Nanobody mutations against an archaeal lipoate-protein ligase

The target was an archaeal lipoate-protein ligase, possibly a single domain of it, with the sequence: MVNTKVELHNGSIISVQFTGDFFLHPEELIETIESSLIGKRLGDDDLAQTIDHVLQGHNAQLIGASAQDFARVIMEASQ

The starting nanobody, numbered sequentially rather than by an antibody scheme, was: QVQLVESGGGLVQAGGSLRLSCAASGLSIRDYYMGWFRQAPGKEREFVAAILRSGSTYYADSVKGRFTISRDNSKNTQYLQMNSLKPEDTAVYYCAAQSYGILRGKRREAYWGQGTQVTVSS

The two are predicted to dock like this:
Amino acid sequence: MVNTKVELHNGSIISVQFTGDFFLHPEELIETIESSLIGKRLGDDDLAQTIDHVLQGHNAQLIGASAQDFARVIMEASQ
Amino acid sequence: QVQLVESGGGLVQAGGSLRLSCAASGLSIRDYYMGWFRQAPGKEREFVAAILRSGSTYYADSVKGRFTISRDNSKNTQYLQMNSLKPEDTAVYYCAAQSYGILRGKRREAYWGQGTQVTVSS
């Protein structure tokens, strides 16, 4: 289960935090993922692709969740 | 003070079995995502297995069907049962515990054991 607290301004992400039941290595990469989403626009930007690019660029291992799960919970929290 | 202490490593012939244990102190494993990683000489540390708080288990493809992760919350210990061992399983195995924003007011927590050597001979 992935959870999020997201703050928007005019459809753009100004802050996001993820919590939940998942394993991430390197574990500090969660902050890099959160930072990569700042400034992205819901509906216009591919949030899952943004997250996946961070994961692949750092050879990260994400277990129990996917980039799509992270993107989904942002979209759900914004409604 | 948090400590994760692995035990059960050693030398074993191919096809054999070993059971690794990771005893935790300073935290309650029921509140953490627990896992095992391994690192062979000259290679990056790679994921082996994880057991989430939900009880869901995950395995690297290379060990799926041969390794089983479990936890015993009453003993504050997680286990990795390794069957049908192969020479390519030779590595230092590390116990890991993680939490994101759930406990003790910390944004994230990550703890690692010192590692236990597993050597599989042909």

All structures and binding changes described here are a computer model's predictions, not experimental observations.

The first design made the mutation G35Y in the nanobody's CDR1, and predicted affinity fell sharply. The original glycine had only grazed the target's F23, and with tyrosine the complex could not be modelled reliably. Glycine has no side chain, so a large ring may have had no room at this spot. The starting sequence remained the working design, the one against which each new variant was compared.

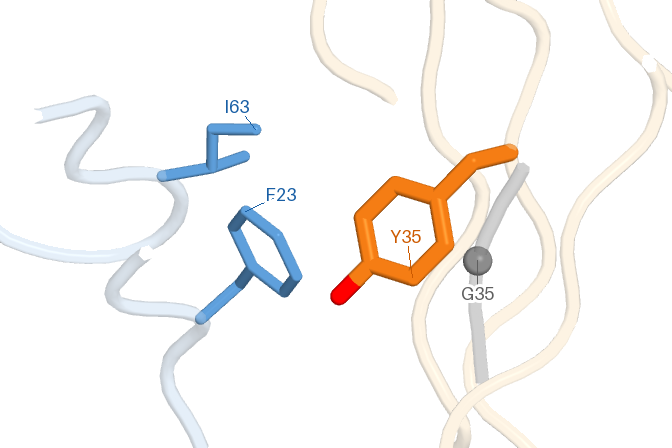
G35Y is shown near the target's F23 and I63, with the old side chain in gray, the new one in orange and target residues in blue. Only one of the repeated predictions is pictured each time, with dashes for its possible hydrogen bonds; some don't hold up in repeat predictions, and the text doesn't count them.

Y100R, in CDR3, lowered predicted affinity and was not kept. The tyrosine had rested against the target's F22, L24 and I30 and hydrogen-bonded to the backbone of L24 and E27. The arginine variant gave no dependable binding geometry. Those three target side chains are hydrophobic, and a charged group would probably pay a price for shedding water to sit among them.

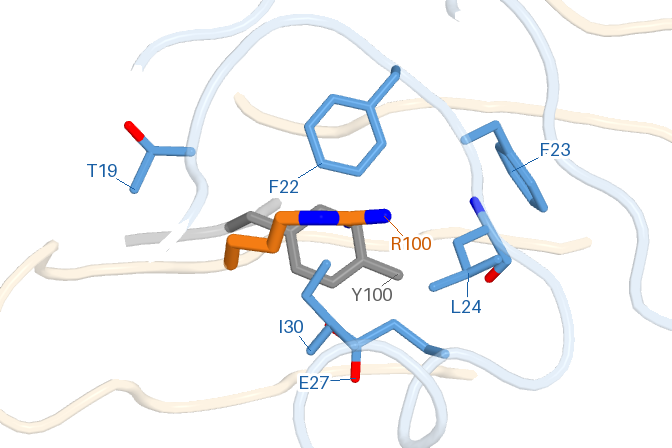
Y100R is shown with the target's F22, L24, E27 and I30.

With Y100I at the same position, predicted affinity rose. Isoleucine kept the packing against the target's F22, L24 and I30 while giving up the tyrosine's hydrogen bonds. Elsewhere, the nanobody's Q98 gained packing against target L24, and its R107 against target Q17. This suggested that a good nonpolar fit mattered more here than those hydrogen bonds. Y100I entered the working design.

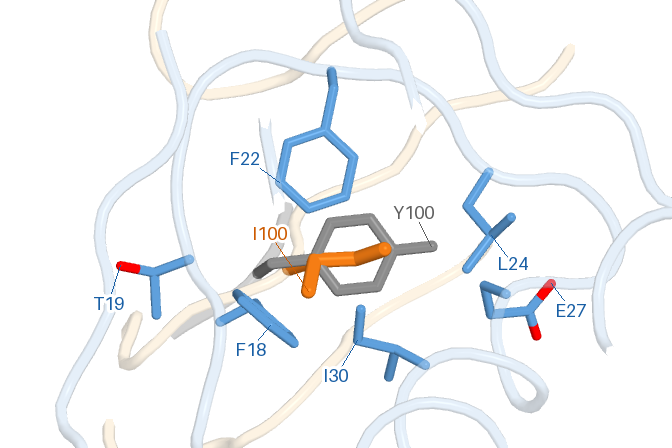
Y100I is shown with the target's F18, F22, L24 and I30.

The next design combined R53N in CDR2 with A110K in CDR3, and predicted affinity fell. R53 had packed and formed a salt bridge with the target's D21, and had hydrogen-bonded to the backbone of target G20. Asparagine retained only the hydrogen bond from its own backbone to D21, and the nanobody's neighboring L52 lost touch with target F22. Lysine at 110 kept alanine's contact with target E27, adding a salt bridge to it and a hydrogen bond to target H25. The losses around D21 may have outweighed these gains, but neither mutation was tested alone. Both were dropped.

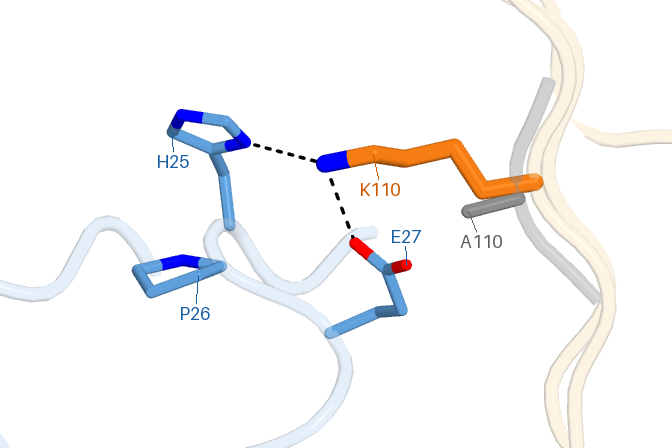
A110K is shown with the target's H25, P26 and E27.

Pairing I100L with R107H, both in CDR3, brought a steep fall in predicted affinity. I100 had filled the target's hydrophobic patch at F22, L24 and I30. R107 had lain against target Q17 and I30, with a hydrogen bond to the F18 backbone and a salt bridge to E34. No trustworthy arrangement emerged for the double mutant. Leucine branches differently from isoleucine, and histidine is shorter than arginine and usually uncharged, so either could have disturbed the fit. The working design stayed as it was.

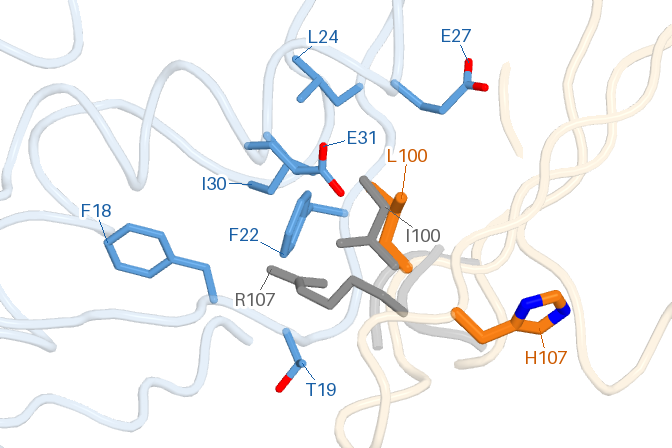
I100L and R107H are shown with the target's F18, F22, L24, I30 and E31.

Predicted affinity also fell with R107Y alone. The arginine's links to the target's Q17, F18, I30 and E34 disappeared, and tyrosine made no consistent contact in their place. In this version of the loop, the ring apparently found no position that could make up for the lost salt bridge and packing. Arginine was retained.

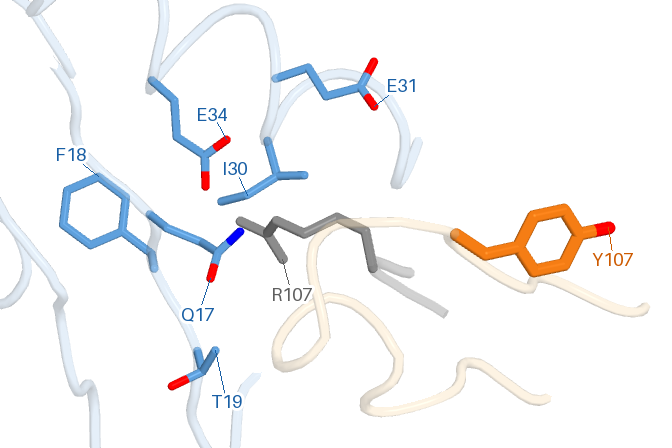
R107Y is shown with the target's Q17, F18, I30 and E34.

G35S in CDR1 together with L52F in CDR2 sent predicted affinity far down, and both were discarded. G35 had sat just within reach of the target's F23, while L52 had packed against target D21 and F22. The variant's placement on the target was uncertain. Both mutations added bulk, so crowding was a plausible cause, although it could not be assigned to one site. This was the second replacement of G35 to appear in a design that fared badly.

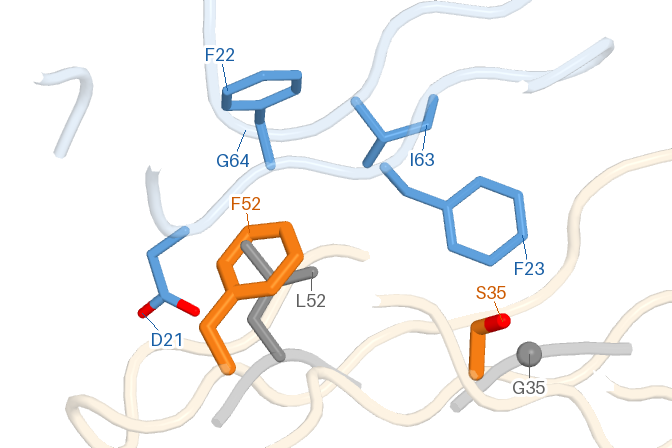
L52F and G35S are shown with the target's D21, F22, F23 and I63.

The CDR3 mutation A110S caused a large fall in predicted affinity. Alanine had packed against the target's E27, whereas the serine variant could not be positioned with confidence. That lone contact did not explain why adding a hydroxyl group should cost so much. Alanine stayed in the working design.

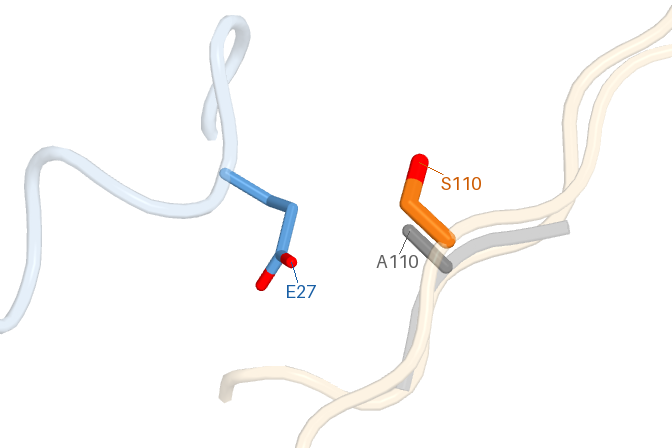
A110S is shown beside the target's E27.

When R107V was tried, predicted affinity fell steeply. No reliable model of the complex replaced the one in which arginine reached the target's Q17, F18, I30 and E34. Valine is short and its side chain cannot form hydrogen bonds, so it probably could neither span this stretch of the target nor satisfy its polar groups. The mutation was set aside.

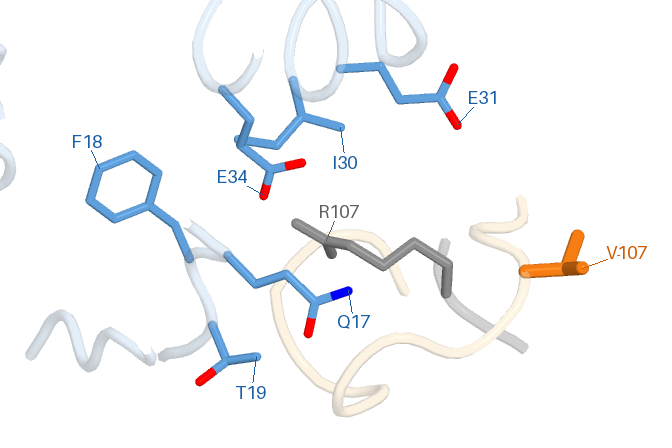
R107V is shown with the target's Q17, F18, I30 and E34.

Y33F in CDR1 and R108Y in CDR3, made together, raised predicted affinity. Phenylalanine at 33 lost the tyrosine's hydrogen bond to the backbone of target G20 but packed along G20, D21, F22 and F23. Tyrosine at 108 covered the same target glutamates as arginine had, E27, E28 and E31, without the salt bridge to E31. An acidic surface does not always need a positive partner, because a ring can lie against the nonpolar stems of glutamate side chains. That may have helped here, though this design could not divide the credit. Both mutations were carried forward.

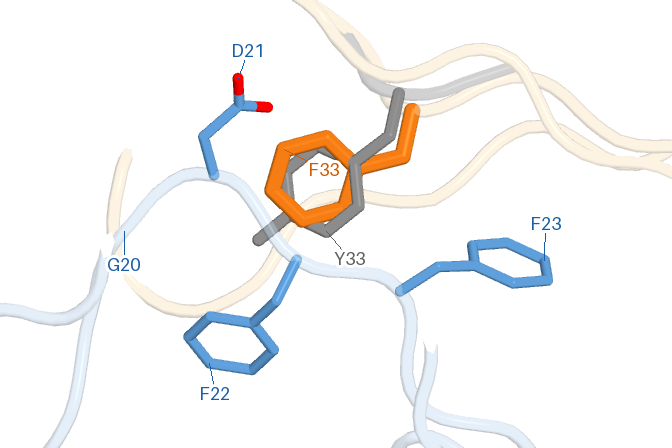
Y33F is shown with the target's G20, D21, F22 and F23.

F33L left predicted affinity essentially unchanged. Leucine still touched the target's D21, F22 and F23 and lost only the contact with G20. An aromatic ring therefore seemed unnecessary at nanobody position 33. With no clear gain, the working design kept phenylalanine.

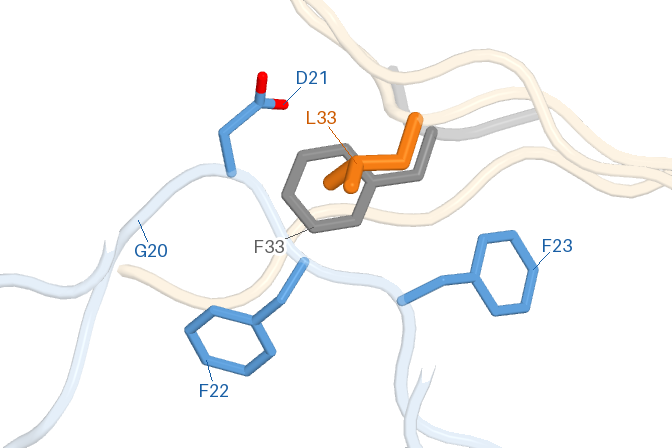
F33L is shown with the target's G20, D21, F22 and F23.

Predicted affinity fell a long way with Y108G, which was not adopted. Tyrosine had covered the target's E27, E28 and E31, and glycine held no stable contact at all. The nanobody's Q98 also came away from target E27. Removing the side chain took away a broad packing surface and may have made CDR3 more flexible as well.

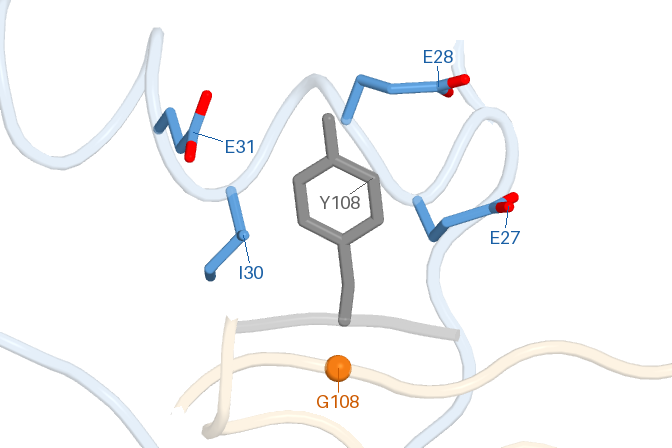
Y108G is shown with the target's E27, E28, I30 and E31.

Y108Q lowered predicted affinity too, though less severely. Glutamine preserved the packing against the target's E27 and E28 but not against E31. The nanobody's Q98 again lost target E27, and its framework residue W112 lost target H25. Taken together, the variants at 108 suggested that this site favored a side chain large enough to extend across to E31. Tyrosine remained.

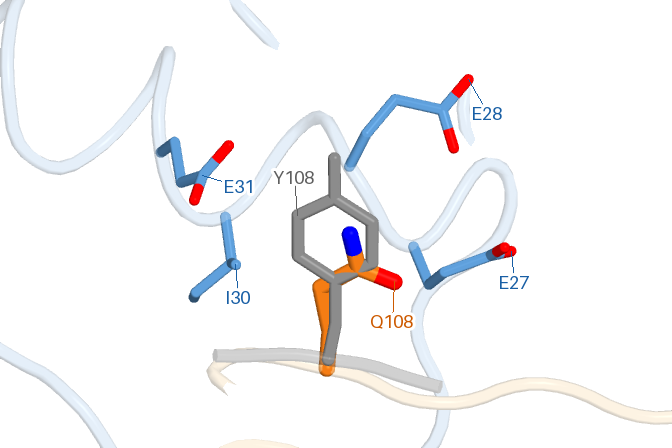
Y108Q is shown with the target's E27, E28, I30 and E31.

R107Y was then made on the working design that now carried F33 and Y108, and predicted affinity rose. Arginine had contacted the target's I30 and E31, hydrogen-bonded to the F18 backbone and formed a salt bridge with E34. Tyrosine packed against target Q17, F18, I30 and E34, kept the bond to the F18 backbone and replaced the salt bridge with a hydrogen bond. The nanobody's I100 gained a backbone-to-backbone hydrogen bond with target G20, while its Y108 reached target I30 and its W112 reached target F23. In exchange, nanobody S54 lost a hydrogen bond to target D21, and Q98 and W112 lost their contacts with target E27 and H25, respectively.

The same mutation had lowered predicted affinity before Y33F and R108Y were present. The adjacent Y108 was the likelier reason for the reversal, perhaps by helping the loop seat the new ring, but a role for F33 could not be excluded. A mutation's effect can depend on its surroundings, and this time R107Y joined the working design.

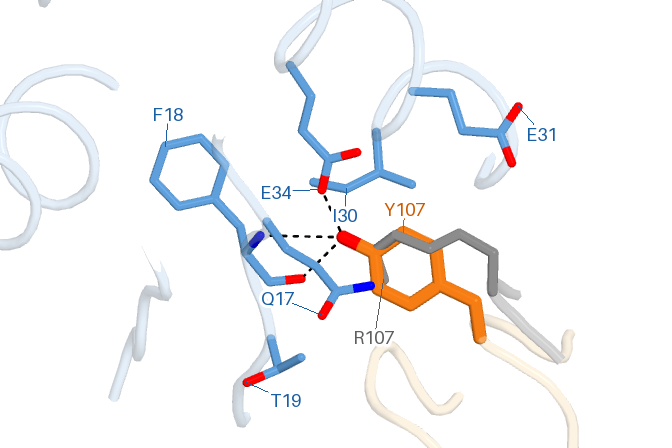
R107Y is shown with the target's Q17, F18, I30, E31 and E34.

Y58S, in CDR2, made no clear difference to predicted affinity. Tyrosine had lain against the target's I63 and G64, whereas serine only brushed I63. The nanobody's Y107 also lost its packing against target F18. The ring at 58 appeared to contribute little, a reminder that a visible contact need not be an important one. The working design kept Y58.

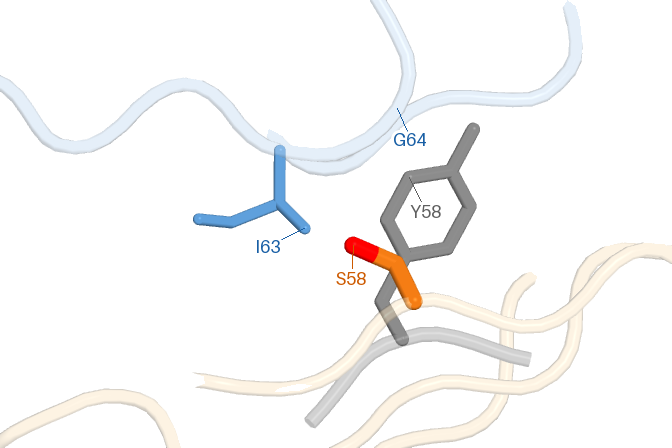
Y58S is shown with the target's I63 and G64.

Predicted affinity rose when S28T and F33A were introduced together in CDR1. Neither serine nor threonine at 28 made lasting contact with the target. F33 had by now been packing against target F22, F23 and I63, and alanine only skimmed F22 and F23. Meanwhile, the nanobody's F37 gained packing against target H25, its L52 packed against target F22, and its E44 formed a hydrogen bond with target N59, although W112 lost target F23. The smaller residue at 33 may have let the surrounding surface settle more closely, but an indirect effect of T28 remained possible. Both mutations were kept.

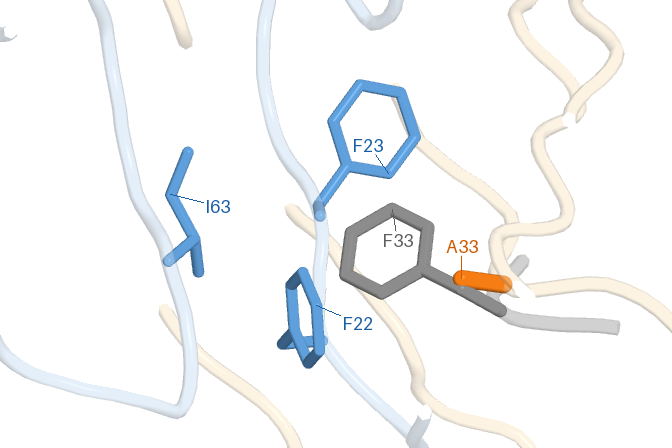
F33A is shown with the target's F22, F23 and I63.

That design was the best overall, with a confidently modelled interface and a predicted affinity far above that of the starting nanobody. It differed from the start by S28T, Y33A, Y100I, R107Y and R108Y.

Its sequence was: QVQLVESGGGLVQAGGSLRLSCAASGLTIRDYAMGWFRQAPGKEREFVAAILRSGSTYYADSVKGRFTISRDNSKNTQYLQMNSLKPEDTAVYYCAAQSIGILRGKYYEAYWGQGTQVTVSS

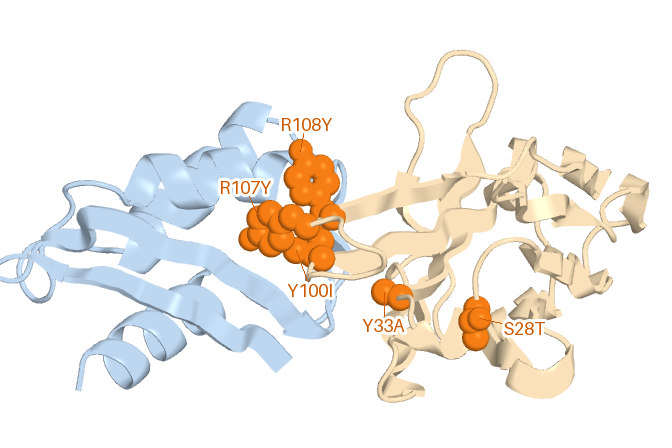
The whole final complex is shown with the target in pale blue, the nanobody in pale orange and the side chains that differ from the start as orange spheres.

For this target, the predictions favored an interface carried largely by CDR3. Nanobody position 100 did best with isoleucine against the target's hydrophobic F22, L24 and I30. Position 108 did best with tyrosine across target E27, E28 and E31. Position 107 suited a long side chain able to hydrogen-bond to the target's F18 backbone and to E34: arginine at first, and tyrosine once Y33F and R108Y were in place. Around this core, the nanobody's L52, R53 and S54 held target D21, while F37, A96, Q98 and W112 covered target F23 to H25, though none of these was tested individually. Large rings appeared dispensable at nanobody positions 33 and 58.

The predictions argued against arginine at nanobody position 100, valine at 107, glycine or glutamine at 108, and replacing the small G35 or A110. They also gave reason for caution with I100L, R107H, L52F and R53N, each seen only in a pair that lowered predicted affinity. Despite the target's acidic surface, the modelled gains came with well-fitted, uncharged side chains rather than additional salt bridges.